# Designing a minibinder against a bacterial acyl-CoA thioesterase

The target, a bacterial acyl-CoA thioesterase: MTSNLGSSSGSIHTPLPDQHPTLRVVPMPSDVNYHGDVFGGWIMSQVDIAGAILAVQRARGKVATVAVNSFVFKHPVYQGDVVSFYASIARVGRTSVTVNVEVYAQRKLGDEPAVKVTEANLTYVAVGEDRRPRPLPE

The starting minibinder, 91 residues long: MKPFSYAYKIKKVLAKALEKTAKFIKKNPKAVDKILNDMLSFMFSGEDDDEKDEKVAEAMFDLAEEAQKEGGDQDDFISALRQILFDFVAQ

Predicted structure:
Amino acid sequence: MTSNLGSSSGSIHTPLPDQHPTLRVVPMPSDVNYHGDVFGGWIMSQVDIAGAILAVQRARGKVATVAVNSFVFKHPVYQGDVVSFYASIARVGRTSVTVNVEVYAQRKLGDEPAVKVTEANLTYVAVGEDRRPRPLPE
Amino acid sequence: MKPFSYAYKIKKVLAKALEKTAKFIKKNPKAVDKILNDMLSFMFSGEDDDEKDEKVAEAMFDLAEEAQKEGGDQDDFISALRQILFDFVAQ
């Protein structure tokens, strides 16, 4: 059993979710600005990939991103962070899958406790070979 | 890599997509307005709507097909539209 209680000191630290991450990556030097801050575009791209993995599995095929319902940058991501993405299905419609993605960073190549850096909610639509919407499989 | 090279690649794809979209907009101004209104609706709604999601996907690929007829790449155009969705929400 893992504790969800954070440290009393530092307050932004939190345990990682008790599950395998959908993605775990380290930003490359090309993904940061001259201050060492990771570009928001990189984070957005990784979130979309993580959400799409869940959507593709549910759709058993290709999907298209049709909405970014929310995207919240809580804390910066820095060079040297180990960044973990946790996707989960929030809603399943006739042709669509809505996914929550939570993003955590562990500073200094994972030497520090995790900080939740981003939350997002995205909608994907299953598409066929003609790239048109199709019903999700049962 | 440098921030200028990544941003430059995105700007090139958006510029190409916008060029082909301009021809489509001129021919279909109300359809373009509907796509933009649907995107704004998703931003301010806390609810998902299957019918809206399907219509957005169909419209995105209709635009992508028109861009392809004008010599563009469908995947580049869809990628540009997706990036616009992210950029708009992240503001």

The site on the target is mostly β-sheet, with a largely nonpolar middle formed by A64, V66, A67, V68, T123 and V125. A target helix carrying M44 and D48 borders it, as do the arginines R91, R94, R131 and R132. The binder starts out covering this surface mainly with helices 3 and 4. All structures and binding changes here come from a computer prediction of each variant's interface, not from measurement.

Each mutant is made from the working design, the best so far, and compared with it.

1. M1->Y has a neutral predicted effect. Neither side chain makes a lasting target contact from this loop at the start of the binder, so the starting sequence remains the working design.

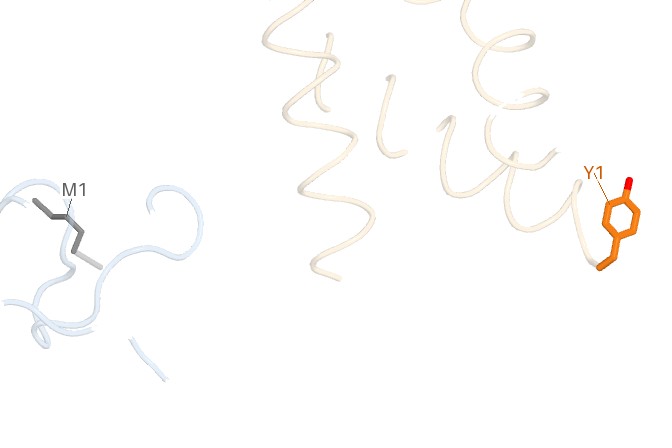
M1->Y, overlaid with no target residue near enough to draw; close-ups show old side chains in gray, new ones in orange and target residues in blue. Here and below, any dashes link polar atoms that lie close in one sampled model; the discussion ignores those that don't recur across predictions.

2. E65->R, in helix 3, is also predicted to be neutral. A salt bridge with target R132 gives way to two neighboring positive charges, and the pose shifts. Some contacts disappear while others form, including a salt bridge from binder D75 to target K62, which may offset the loss. E65 stays.

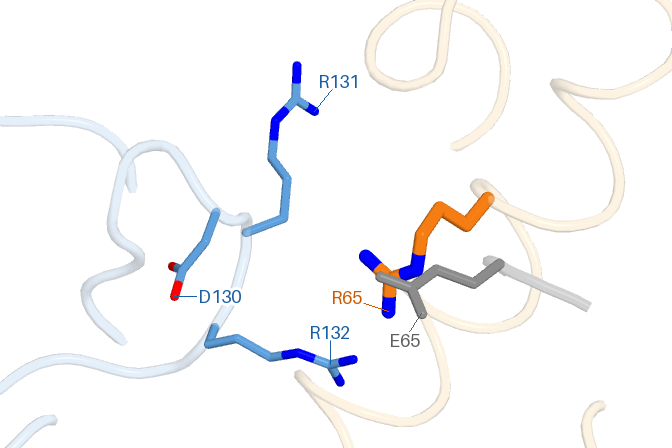
E65->R beside target D130, R131 and R132.

3. F42->E makes no real difference to predicted binding and is not kept. The helix 2 phenylalanine rests against target A67, whereas glutamate finds no steady partner. That contact appears dispensable, although a new hydrogen bond from binder D53 to target S96 may compensate.

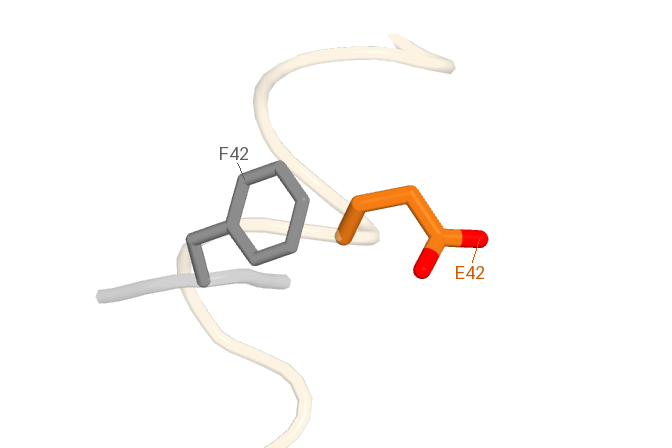
F42->E, overlaid with no target residue near enough to draw.

4. For D75->L/F86->D, the predicted effect is strongly negative. In helix 4 of the working design, D75 pairs with target R131, and F86 nestles among target M44, D48, V68, F71 and L122. The mutant cannot be placed reliably. A carboxylate probably suits that greasy pocket and its acidic neighbor poorly, but the lost salt bridge could also matter.

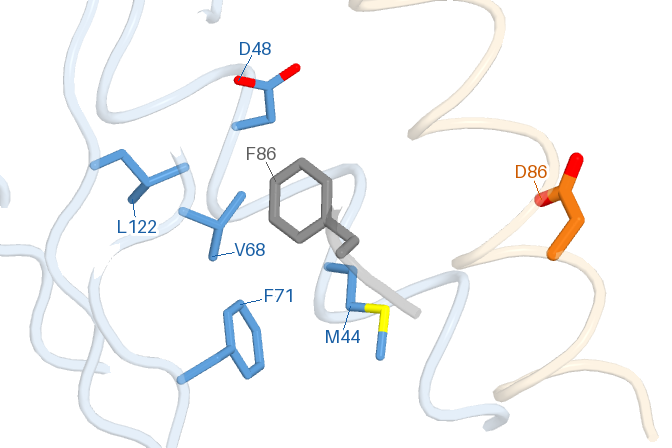
F86->D laid onto the earlier pose, with target M44, D48, V68, F71 and L122.

5. D87->M comes out neutral in the prediction. Although it follows F86 in helix 4, neither residue at this position holds on to the target. A new contact between binder A90 and target F71 brings no clear benefit, and D87 stays.

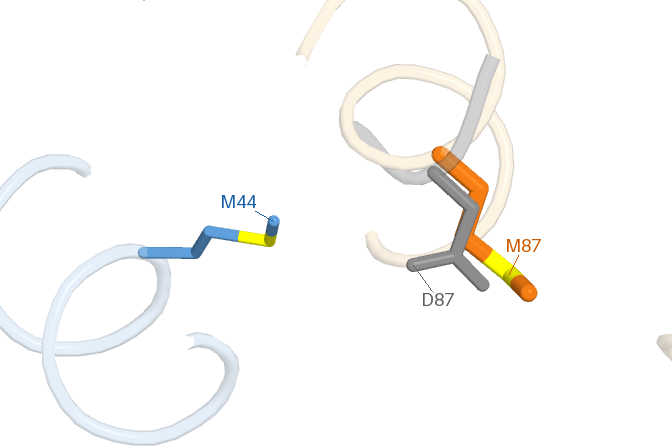
D87->M near target M44.

6. E58->K/R82->K has a positive predicted effect, and both substitutions enter the working design. In helix 3, E58 lies against target P133 and makes a backbone hydrogen bond to target R132, while K58 only grazes them. In helix 4, K82 preserves arginine's salt bridge with target D48 and contact with target T65, and now packs against that aspartate too. Binder L85 also moves from target V66 to V68. The shorter lysine may fit better at 82, but neither substitution is tested alone.

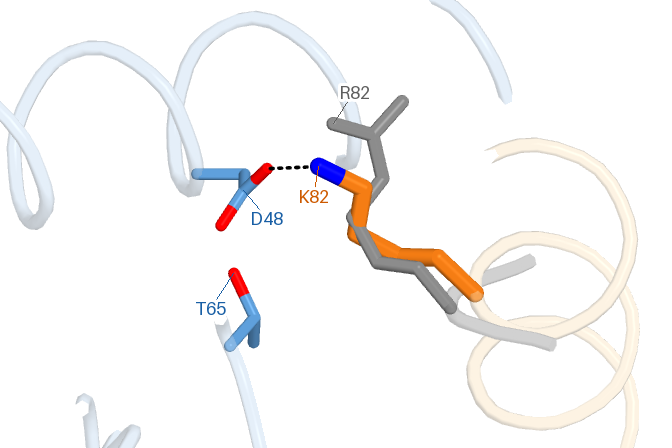
R82->K with target D48 and T65.

7. D48->S/D50->Q is predicted to have a strongly negative effect. The binder's own D48, in a loop, forms a salt bridge with target R91 and a hydrogen bond with T98. Binder D50, in helix 3, hydrogen-bonds to target S96 and the R94 backbone. The mutant has no dependable pose, plausibly because it loses two negative charges facing a basic edge.

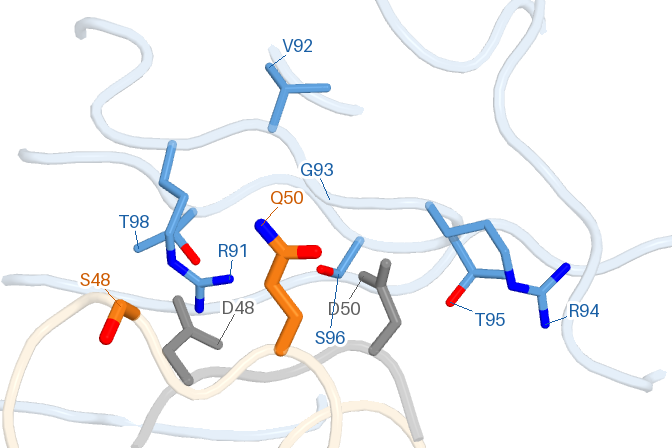
D48->S/D50->Q beside target R91 through S96, and T98.

8. The predicted effect of binder D48->F alone is strongly negative too, again leaving the binder's placement uncertain. Phenylalanine can reproduce neither the salt bridge with target R91 nor the hydrogen bond with target T98. This suggests that a small acidic side chain matters here, though the ring's bulk may add its own penalty.

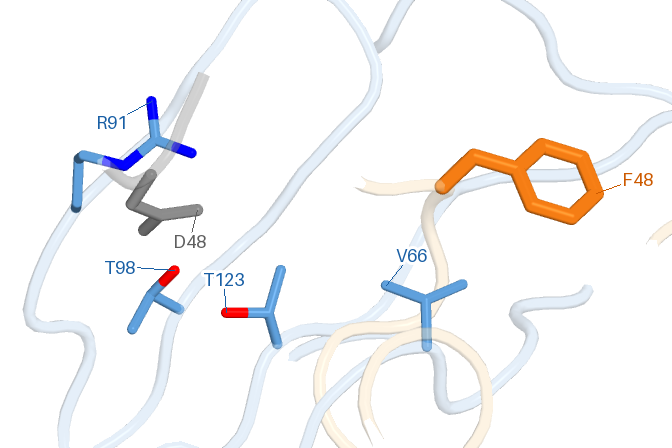
Binder D48->F laid onto the earlier pose, with target V66, R91, T98 and T123.

9. M60->V has a negative predicted effect and is dropped. Methionine extends from helix 3 to target V66, while valine makes no steady contact. Both are hydrophobic, so the missing property is probably reach.

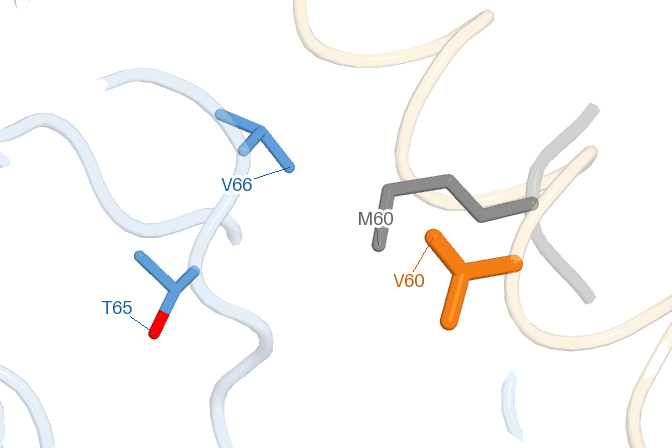
M60->V near target T65 and V66.

10. With D53->I, the predicted effect is strongly positive, and I53 joins the working design. The helix 3 aspartate lies against target V66, S96 and T123, with a salt bridge to R91 and a hydrogen bond to S96. Isoleucine simply packs against target S96 and T123. Binder D50 loses its own bond to that serine, but binder M39, F61 and F86 gain contacts with target V66, V127 and S45, respectively. A likely explanation is that burying a charge against the sheet costs more than its polar bonds repay.

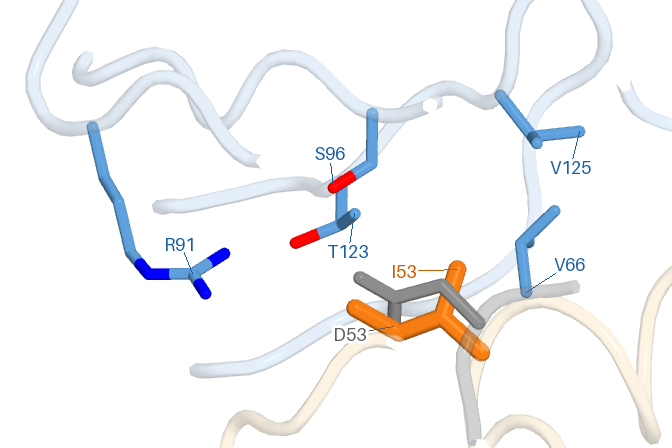
D53->I among target V66, R91, S96, T123 and V125.

11. F61->L/E65->K has a large negative effect on predicted binding, and no reliable pose emerges. Helix 3 loses both the ring that touches target A64, V127 and R131 and a salt bridge with target R132. Charge reversal at 65 is tolerated in mutant 2, so the smaller residue at 61, or the combination, may be responsible.

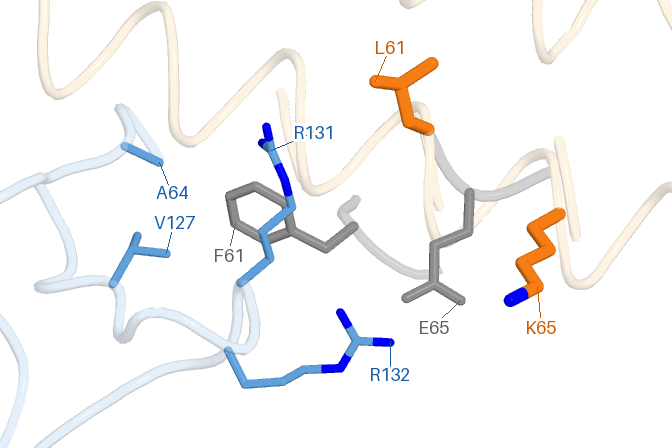
F61->L/E65->K laid onto the earlier pose, with target A64, V127, R131 and R132.

12. The prediction for V56->I/Q74->T is negative. In helix 3, I56 still touches target V66, and in helix 4, T74 keeps the contact with target R131 and adds a hydrogen bond. Elsewhere, binder I53 parts from target T123 and binder M60 from target V66. Those packing losses may outweigh the new bond, though neither substitution can be singled out.

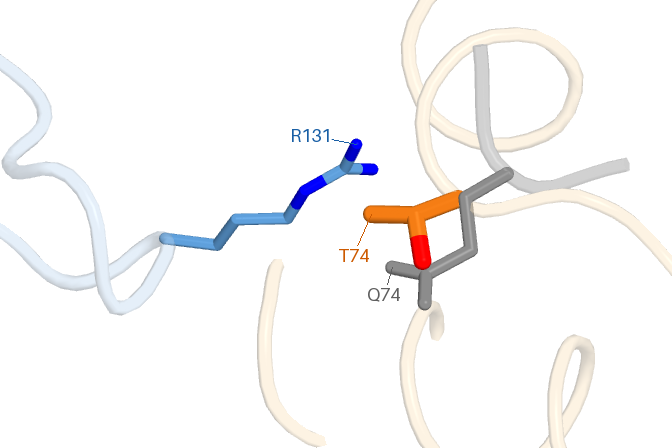
Q74->T beside target R131.

13. M39->S is likewise predicted to be negative. The helix 2 methionine packs against target V66, whereas serine hydrogen-bonds to that residue's backbone. Nonpolar cover seems to be worth more here than the polar bond, and M39 stays.

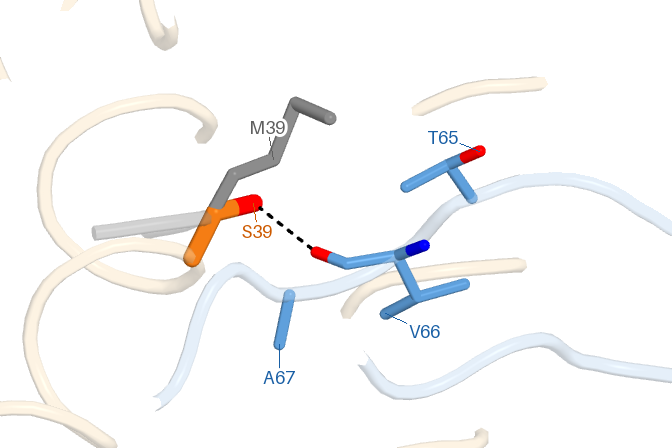
M39->S with target T65, V66 and A67.

14. F42->N/F61->I leaves predicted binding about level and is not adopted. N42 gives up target A67 and only brushes N69. I61 loses target A64 and V127 but keeps R131 and reaches R132. Position 61 therefore seems able to do without a ring, and the contrast with mutant 11 may reflect side-chain shape or the accompanying substitution.

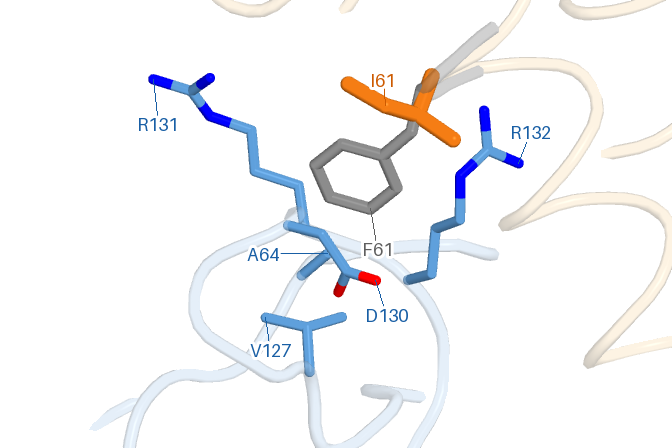
F61->I with target A64, V127, D130, R131 and R132.

15. F61->D/V89->M gives a strongly negative predicted effect, with no trustworthy pose. Aspartate puts a charge where F61 meets target A64, V127 and R131, while methionine lengthens the helix 4 side chain that touches target F71. Losing nonpolar packing at 61 is a plausible cause, but crowding at 89 cannot be excluded.

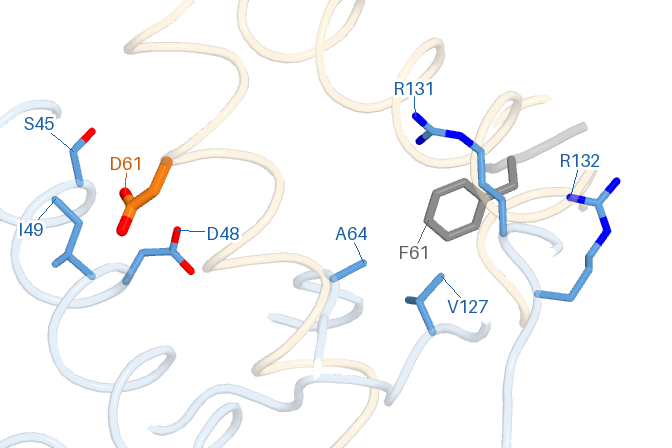
F61->D laid onto the earlier pose, with target residues including A64, V127, R131 and R132.

16. For A57->S, the predicted effect is neutral. Both small side chains fit between helix 3 and target V125. Binder F61 gains contacts with target R132 and P133 while a few others lapse, including that of binder V56 with target V66. A57 is retained.

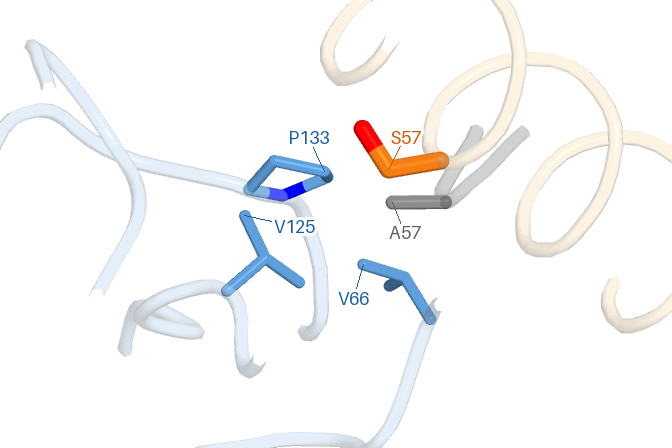
A57->S with target V66, V125 and P133.

The best design overall carries D53->I/E58->K/R82->K. Relative to the start, the predicted effect is strongly positive, and the interface is modelled with confidence.

The final sequence: MKPFSYAYKIKKVLAKALEKTAKFIKKNPKAVDKILNDMLSFMFSGEDDDEKIEKVAKAMFDLAEEAQKEGGDQDDFISALKQILFDFVAQ

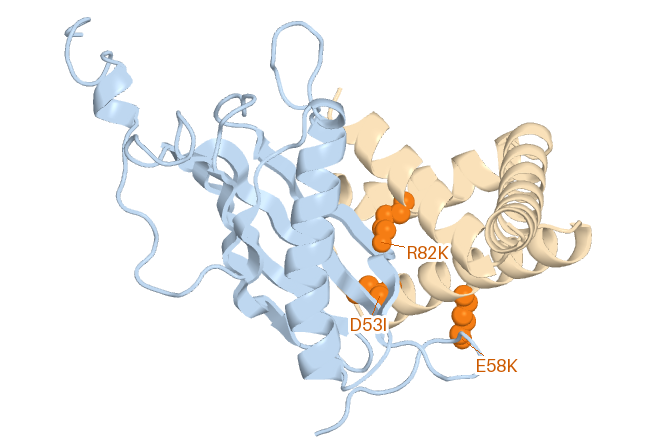
The final complex, with the target in pale blue, the binder in pale orange and the substituted I53, K58 and K82 as orange spheres.

The predictions favor a binder that lays nonpolar side chains across this target's sheet. The clearest gain is isoleucine in place of aspartate at binder position 53, against target S96 and T123. Long side chains at 39 and 60 are preferred for covering target V66. Position 57 accepts alanine or serine, and 61 appears to suit a hydrophobic residue, either phenylalanine or, in one pairing, isoleucine. Binder F86 fills the pocket by target M44 and V68, although its importance is inferred from a double mutant.

Around that center, the predictions favor complementary charges: binder D48 and D50 facing target R91, and a positive residue at 82 facing target D48. Binder E54, D62, E65 and D75 also pair with target arginines, though the bridge from 65 is expendable on its own. Positions 1, 42 and 87 tolerate the substitutions tried. The changes to avoid are shortening the methionines at 39 and 60, removing the acid at binder position 48 and, probably, placing aspartate at 61 or 86. An added hydrogen bond is no guarantee of better predicted binding when packing is lost with it.